The target was a putative restriction endonuclease domain-containing protein from Chloroflexota.

Target sequence: MSQLQKKPEPLMAYPYHLPDKPVPNGPYISYEEFFDWADEDTLAEWVDGRIHLGSPASWQHQQIAGLLYEVLTTYSRLFDLGVVLQNPFQMKLGGQRGSGREPDVMFLSKLHQARLENGLVRGPADLVIEITSPESEWRDRYIKFQEYAIGGVPEYWLVDPGQQQAEFYRLDDQGHYHSQPLDAENRYTSQVLPGFWLKPAWLWLQPLPDAQDILKLVGGETFAVYQNRPPRSDL

Starting binder sequence: SEEEKEKEKDLEELKKLMDLYMKGEFKEALKEFLEMMKEKGYNVDELAKKVDDGDYPEVALAMVKEMEKLEQ

Predicted structure:
Amino acid sequence: MSQLQKKPEPLMAYPYHLPDKPVPNGPYISYEEFFDWADEDTLAEWVDGRIHLGSPASWQHQQIAGLLYEVLTTYSRLFDLGVVLQNPFQMKLGGQRGSGREPDVMFLSKLHQARLENGLVRGPADLVIEITSPESEWRDRYIKFQEYAIGGVPEYWLVDPGQQQAEFYRLDDQGHYHSQPLDAENRYTSQVLPGFWLKPAWLWLQPLPDAQDILKLVGGETFAVYQNRPPRSDL
Amino acid sequence: SEEEKEKEKDLEELKKLMDLYMKGEFKEALKEFLEMMKEKGYNVDELAKKVDDGDYPEVALAMVKEMEKLEQ
């Protein structure tokens, strides 16, 4: 009874997310030095010359991020809107406070495909989604909010599974984020993904809804046609 | 320590101001931030002018930087 009552160390106590190479040090590490040091398996972000090591996501965090990635990727393909990316994949923002972040999910419209490079998005994605964790909740809420506004991210979703809250922000032409209310049916409708909507309450269901069920609602007839197409002939 | 307690108090106050800012009370939150900084001896004249001119993002960035300093 009394033994081992300590909280199990979360996965972040194990060094499997630490890089194999020594972390660069010094008063200011350039983004280029950081990017050359970090490979595609490295959980790390760069903020104004400093490196911040990441932690593995919880199971719930991964499930919500995975659902959003699957739904948005299929929706974007259905309507030929652009590409959806998930961590680990860098977004490099300039501005007064330069950063290299790894958002949980990003969407980059066809209009801005030139920003997509091998290994990073250079400049703002059109949509960023961050799913908060207990250990970094205020940073995701306050610091990234302002970083993404200054960096020019037009649409930002802040998803908090712990509080069962999702906040949706749109950037105006003066660089201010405005919180977007849900409509009378408790839906949020995206600006940068034309026609896409969701009910935030879906993200708190256990089990989470299947992506196909969501796509039947938001993709309508276009998704029904997509589902019935034959497999590609080169499979 | 006494220094850590003061930093924690200041960080909690800045979190409240950032919540106010995120609700859309931009000017009110930033003016309160600048009063806090003025009381600590900072020269806030240029940032105060930016608030008066509606240039909120640069001042909000300064608030975020102060939150990071307090965390060290």
């Amino acid at each position: 009874m009394s033994q081992l009552q300590k909280k199990p160390e979360p996965l972040m106590a194990y060094p499997y997310h630490l890089p194999d190479k020594p972390v660069p040090n010094g008063p200011y590490i350039s983004y280029e030095e950081f990017f050359d040091w970090a490979d595609e398996d490295t959980l790390a972000e760069w903020v104004d010359g400093r490196i911040h090591l990441g932690s593995p996501a919880s199971w719930q965090h991964q499930q919500i991020a995975g659902l959003l990635y699957e739904v948005l990727t299929t929706y974007s393909r259905l309507f030929d809107l652009g590409v959806v990316l998930q961590n680990p994949f860098q977004m490099k923002l300039g501005g007064q406070r330069g950063s290299g972040r790894e958002p949980d999910v990003m969407f980059l419209s066809k209009l801005h495909q030139a920003r997509l490079e091998n290994g990073l998005v250079r400049g703002p994605a059109d949509l960023v989604i961050e799913i908060t964790s207990p250990e970094s909740e205020w940073r995701d809420r306050y610091i990234k909010f302002q970083e993404y506004a200054i960096g020019g991210v037009p649409e930002y979703w802040l998803v908090d599974p712990g509080q069962q809250q999702a906040e949706f922000y749109r950037l105006d032409d003066q660089g201010h984020y405005h919180s977007q209310p849900l409509d009378a049916e408790n839906r949020y409708t995206s600006q940068v993904l034309p026609g896409f909507w969701l009910k935030p309450a879906w993200l708190w269901l256990q089990p989470l809804p299947d992506a196909q069920d969501i796509l039947k609602l938001v993709g309508g007839e276009t998704f029904a046609v997509y589902q019935n197409r034959p497999p590609r002939s080169d499979l | 320590s006494e220094e850590e307690k003061e930093k924690e108090k200041d960080l909690e106050e800045l979190k409240k101001l950032m919540d106010l800012y995120m609700k859309g009370e931009f000017k009110e939150a930033l003016k309160e931030f600048l009063e806090m900084m003025k009381e600590k001896g900072y020269n806030v004249d240029e940032l105060a002018k930016k608030v008066d001119d509606g240039d909120y993002p640069e001042v909000a960035l300064a608030m975020v930087k102060e939150m990071e300093k307090l965390e060290q």

All structures were computed, and every statement about binding rests on a prediction rather than a measurement.

## Mutant 1: F26K/Y56Q

In the starting binder, Phe26 packed against target His176 and His178, and Tyr56 also lay against His176. With F26K/Y56Q, predicted affinity decreased, and the starting design remained the running best. Lys26 hydrogen-bonded to the backbone of target Tyr177 but left both histidines, while Gln56 still touched His176. The new polar bond probably did not make up for the aromatic packing removed.

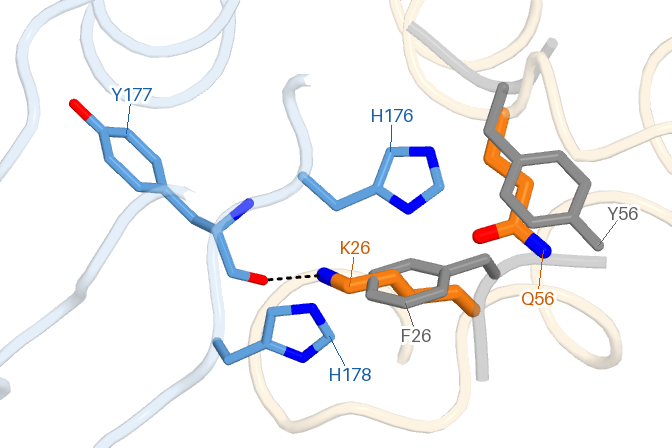
F26K/Y56Q beside target His176, Tyr177 and His178, with old side chains in gray, new ones in orange and target residues in blue. Throughout, dashed lines are the polar contacts of just the one model drawn; the discussion ignores those that don't recur across predictions.

## Mutant 2: F26L/M67I

F26L changed the same histidine-facing residue, and M67I replaced a helix 4 methionine that rested on target Trp138 and Tyr142. The mutant was predicted to bind much worse and was dropped. Leu26 reached only His176, Ile67 made no lasting contact, and the binder's salt bridges to target Arg139 and Arg141 disappeared. Reduced packing at either site could have been responsible.

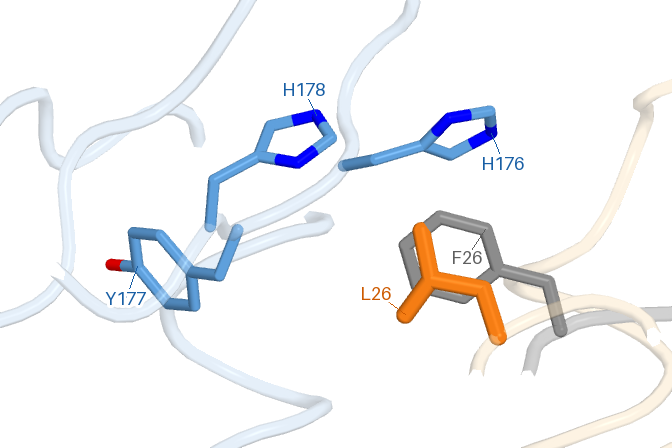
F26L with target His176, Tyr177 and His178.

## Mutant 3: M22Y/E68L

Binder Met22, in helix 1, packed against target Arg141, Tyr142 and Phe145, while Glu68 in helix 4 touched Ile143. Predicted affinity fell sharply for M22Y/E68L, which was discarded. The complex could not be modelled reliably, so no new contacts could be assigned. A rigid ring may have fitted poorly where flexible methionine had lain, although E68L could also have contributed.

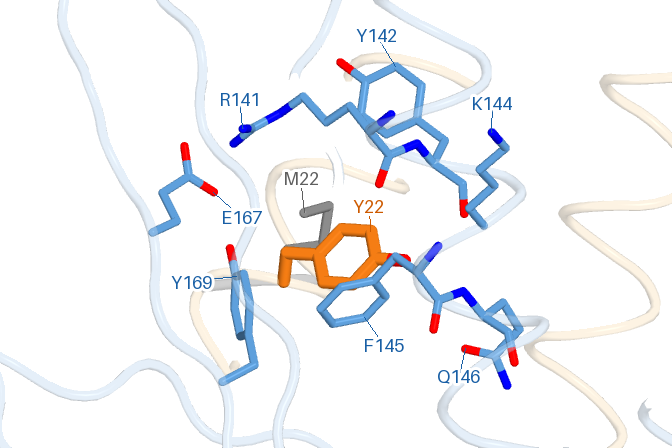
M22Y laid onto the earlier design's pose, near target Arg141, Tyr142 and Phe145.

## Mutant 4: L11I/K65D

L11I altered a helix 1 residue that touched target Trp138, and K65D reversed the charge of a helix 4 residue with no stable contact. This mutant was predicted to bind more tightly and became the running best. Asp65 formed a salt bridge with target Arg97, while Ile11 moved off Trp138. Target Tyr142 gained contacts with binder Tyr21, Ala60 and Met63, but binder Asp19 lost both Tyr142 and Arg141. The new charge pair may have helped, though neither substitution was tested alone.

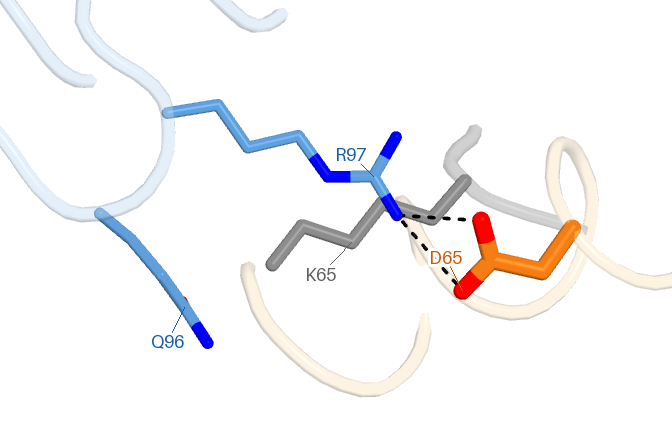
K65D with target Gln96 and Arg97.

## Mutant 5: P57I/E66K

In the running best, helix 4 residue Pro57 lay against target Ile150, and Glu66 had no regular partner. P57I/E66K lowered predicted affinity and was not kept. Ile57 touched both Ile150 and target His176, and Lys66 remained free, so the contacts did not explain the decrease.

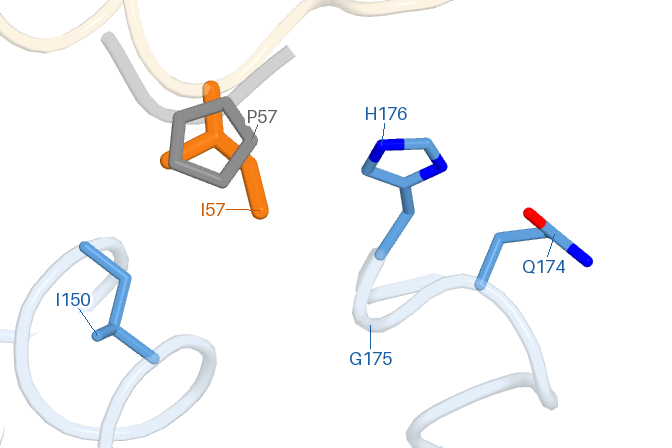
P57I with target Ile150, Gln174, Gly175 and His176.

## Mutant 6: D52A/E66K

D52A, in helix 3, was paired with E66K; neither original residue had a persistent target contact. Predicted affinity increased, and the running best now carried L11I/D52A/K65D/E66K. The new side chains also stayed off the target, but the binder shifted. Its Ile11, Lys15 and Met18 gained packing on target Trp138, Tyr142 and Phe145, respectively, while Tyr21 left Tyr142 and Gln146, and Pro57 left Ile150. The effect was presumably indirect, perhaps from a less negative binder surface favoring a different seating of helix 1.

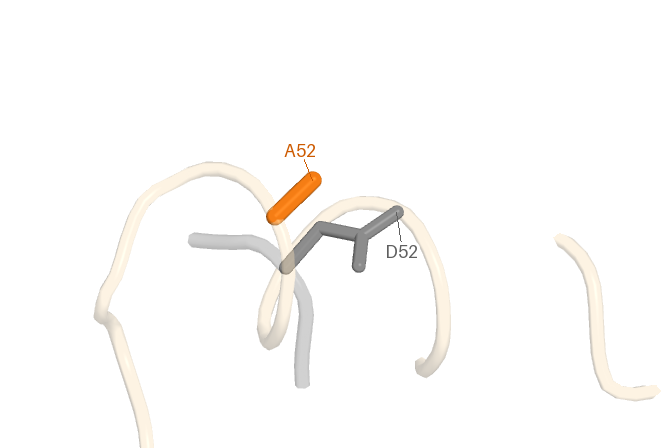
D52A, with no target residue close enough to be drawn.

## Mutant 7: P57I/M67I

Binder Pro57 now touched target His176 and formed a backbone hydrogen bond with Gln146. Met67 packed on target Trp138 and Tyr142, and its backbone bonded to Arg139. P57I/M67I was predicted to bind far more weakly and was set aside. In a shifted pose, Ile57 touched target Tyr16, Ile150 and His176, but Ile67 retained only Trp138, and binder Met18 left Phe145. The extra packing at position 57 apparently came at the expense of the aromatic contacts.

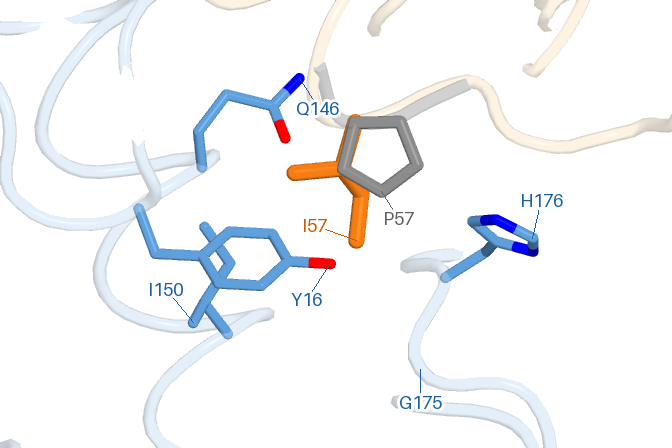
P57I, with the old binder laid onto the new pose, near target Tyr16, Gln146, Ile150 and His176.

## Mutant 8: P57K/M67I

P57K/M67I replaced the same residues, which faced target Gln146 and His176 at one site and Trp138, Arg139 and Tyr142 at the other. Predicted affinity was essentially unchanged, and the running best stood. Lys57 only grazed target Gln174, whereas Ile67 kept the methionine's contacts and added packing on Arg139 and Ile143. Because mutants 7 and 8 differed only at position 57, lysine was better tolerated there than isoleucine in this background, possibly because it let helix 4 stay seated.

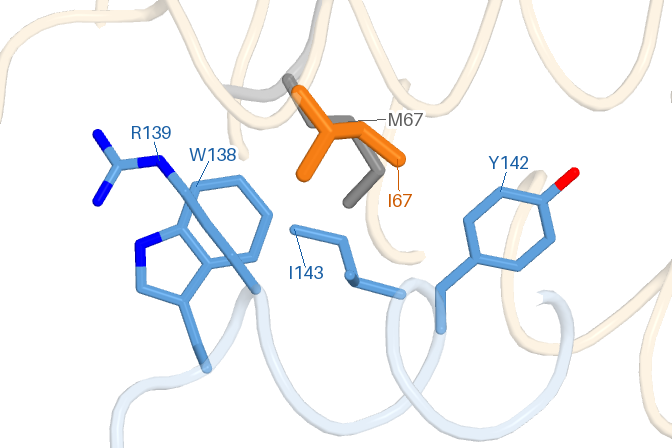
M67I, with the old binder laid onto the new pose, among target Trp138, Arg139, Tyr142 and Ile143.

## Mutant 9: K27E/P57I

K27E changed a helix 2 residue with no steady target contact, and P57I again removed the proline beside target Gln146 and His176. The pair was predicted to bind worse and was not adopted. Glu27 found no partner, and Ile57 packed on target Ile150 instead. The binder moved, losing the helix 1 contacts gained in mutant 6, which probably accounted for the decrease.

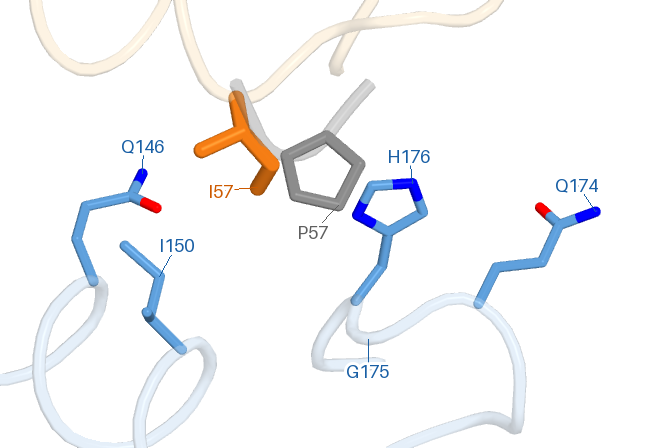
P57I with target Gln146, Ile150 and His176.

## Mutant 10: E13K/P57I

Binder Glu13, in helix 1, made no consistent contact, and Pro57 adjoined target Gln146 and His176. For E13K/P57I, predicted affinity decreased, leaving the running best in place. Lys13 stayed free, Ile57 settled on target Ile150, and the same helix 1 contacts were lost, despite new ones around Tyr142. The recurrence with a different accompanying substitution suggested that Ile57 drove the displacement.

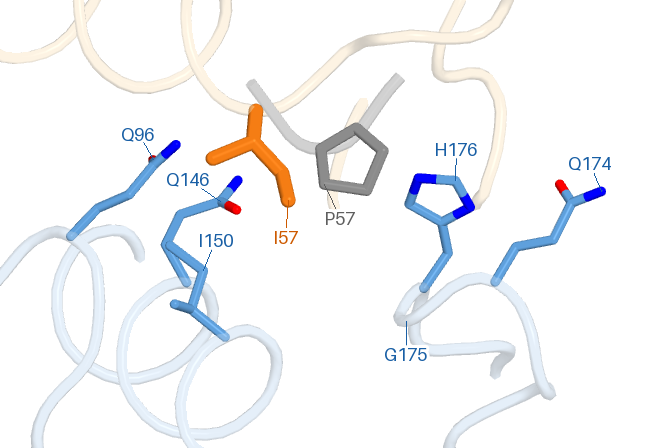
P57I near target Gln96, Gln146, Ile150 and His176.

## Mutant 11: P57L/M67R

P57L/M67R replaced the binder proline next to target Gln146 and His176 and the methionine lying on Trp138 and Tyr142. A large drop in predicted affinity followed, and the mutant was rejected. Leu57 packed on Gln146 and Ile150, while Arg67 held only Trp138. The pose changed, bringing other residues onto Trp138 but detaching binder Ile11 and Lys15. A positive charge may have been ill suited to an aromatic patch bordered by target Arg139.

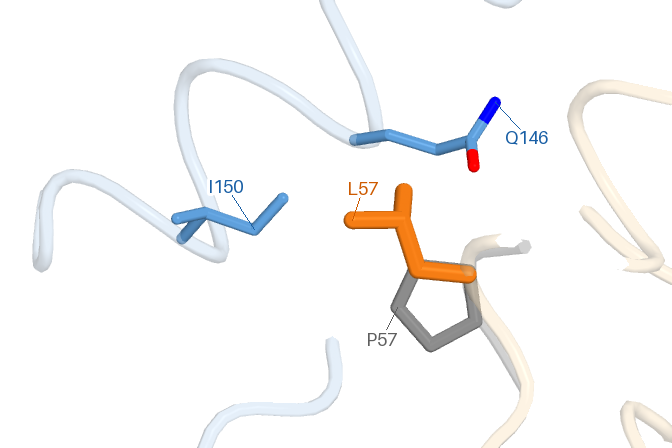
P57L, with the old binder laid onto the new pose, beside target Gln146 and Ile150.

## Mutant 12: I11S/M22E

Binder Ile11 rested on target Trp138, and Met22 on Arg141, Tyr142 and Phe145. I11S/M22E was predicted to bind much more weakly and was abandoned. No dependable pose emerged. Both substitutions put polar groups where nonpolar side chains had covered aromatic rings, a likely penalty even with Arg141 available to pair with glutamate.

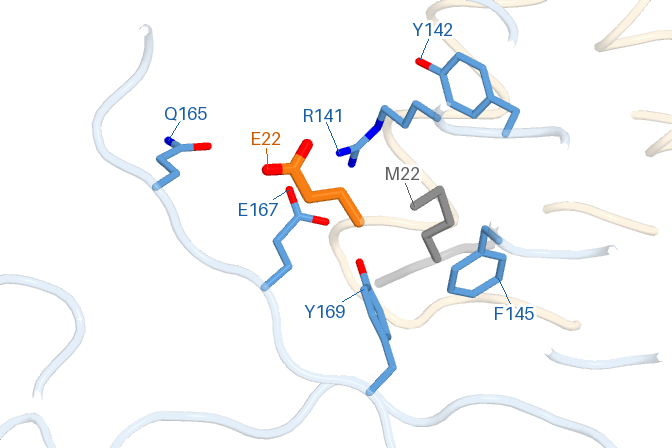
M22E laid onto the earlier design's pose, near target Arg141, Tyr142, Phe145 and Glu167.

## Mutant 13: I11L/M22F

I11L restored the starting residue opposite target Trp138, and M22F replaced the methionine against Arg141, Tyr142 and Phe145. Predicted affinity decreased greatly, so neither was carried forward. Leu11 only brushed Trp138. Phe22 kept the methionine's partners, but nearby binder Lys15, Met18 and Asp19 lost contacts with Tyr142, Phe145 and Arg141, respectively. New hydrogen bonds to target Gln146 and His176 did not compensate. The bulky ring may have pushed helix 1 out of position.

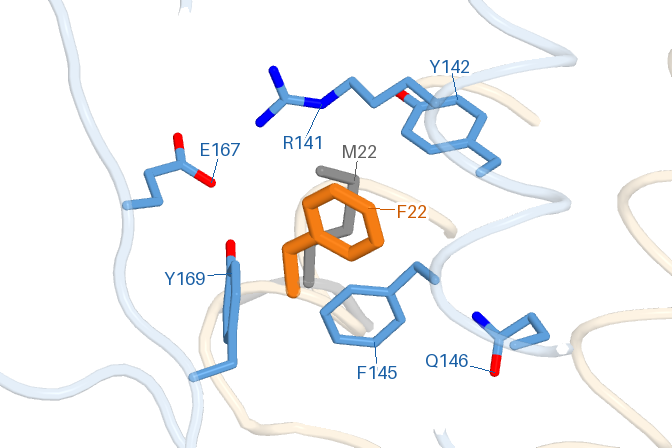
M22F, with the old binder laid onto the new pose, among target Arg141, Tyr142 and Phe145.

## Mutant 14: M67L/L70M

In helix 4, Met67 lay on target Trp138 and Tyr142, and Leu70 skimmed Arg139. M67L/L70M was predicted to bind about as well as the running best, which was retained. Leu67 preserved both aromatic contacts but lost the backbone bond to Arg139. Met70 made no steady contact, and binder Glu71 packed on Arg139. Leucine seemed to supply enough nonpolar surface to stand in for methionine.

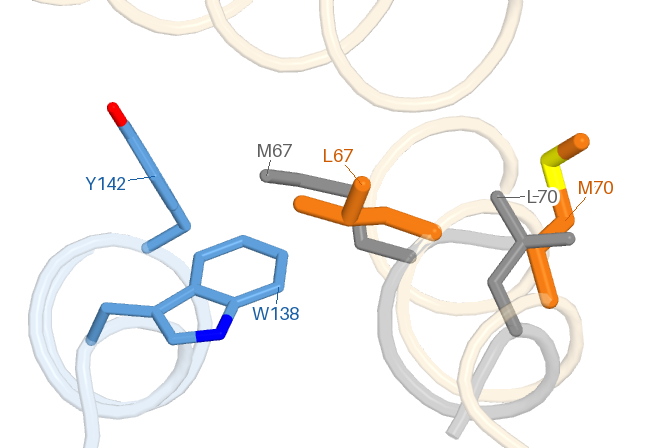
M67L/L70M with target Trp138 and Tyr142.

## Mutant 15: Y21V/G54E

Binder Tyr21 packed against target Phe145, and the loop residue Gly54 lightly touched His176. With Y21V/G54E, the binder was predicted to bind far worse, and the pair was dropped. Glu54 formed a backbone hydrogen bond with His176, but Val21 scarcely reached target Phe145 and Gln146. The helix 1 contacts gained in mutant 6 also vanished. Valine was probably too short to cover Phe145, although replacing the glycine may also have strained the loop.

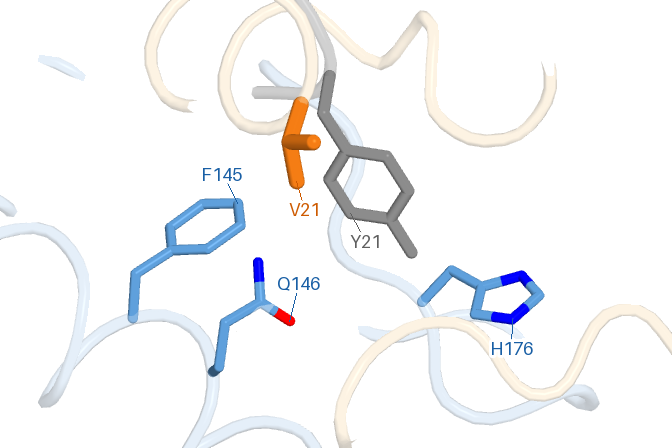
Y21V with target Phe145, Gln146 and His176.

## Mutant 16: L61I/E71N

Binder Leu61 packed on target Gln146 and Ile150, while Glu71 was at the edge of Arg139. L61I/E71N reduced predicted affinity substantially and was not retained. Ile61 kept only Ile150, and Asn71 touched target Trp138. Binder Pro57 and Val64 also lost Gln146, and Met18 lost Phe145. Branching close to the backbone at position 61 may have loosened helix 4 around Gln146, but E71N could not be excluded.

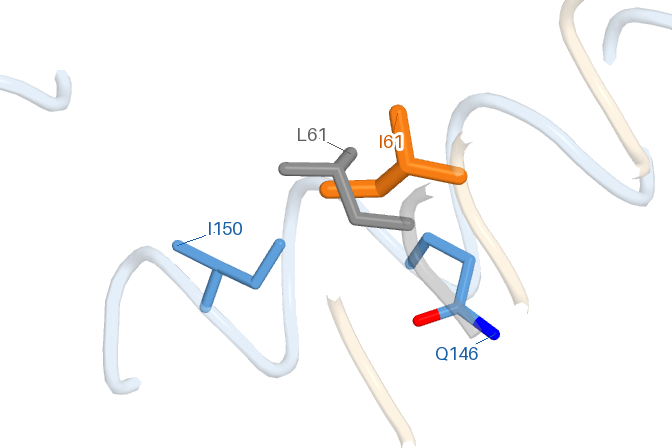
L61I with target Gln146 and Ile150.

## The best design and what the predictions favored

The best design was mutant 6, which carried L11I/D52A/K65D/E66K and was predicted to bind far more tightly than the start, with a confidently modelled interface.

Final binder sequence: SEEEKEKEKDIEELKKLMDLYMKGEFKEALKEFLEMMKEKGYNVDELAKKVADGDYPEVALAMVDKMEKLEQ

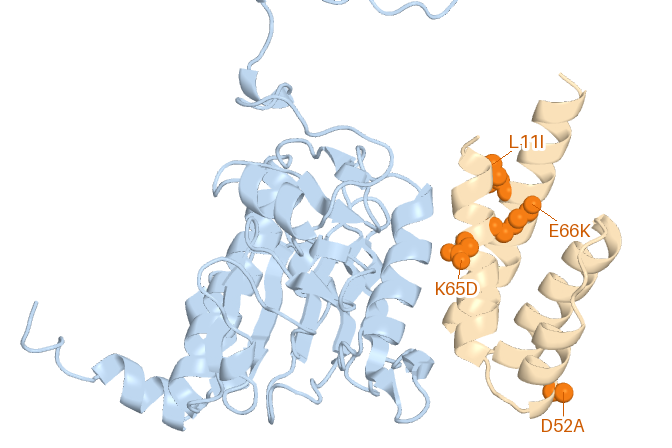
The final complex, with the target in pale blue, the binder in pale orange and side chains that differ from the start as orange spheres.

The predictions favored mostly nonpolar coverage of the target helix bearing Trp138, Tyr142 and Phe145. Binder Ile11, Lys15, Met18, Tyr21, Met22 and Met67 provided it, with Asp19 pairing with target Arg141. Binder Pro57, Ala60, Leu61, Val64 and Glu68 lined target Ile143, Gln146 and Ile150, while Phe26 and Tyr56 covered the histidines of the adjacent strand.

Although substitutions were always paired, the results pointed to flexible methionine at binder position 22, aromatic rings at 21 and 26, leucine at 61, and a nonpolar residue at 67 that reached both Trp138 and Tyr142. Proline suited position 57, with lysine tolerated. Both gains included charge changes at positions that had made no steady contact, though the Asp65 salt bridge did not persist in the final model. The predictions argued against rings or a charge at 22, isoleucine or leucine at 57, arginine at 67, and new contacts made at the cost of helix 1 packing on the target's aromatic residues.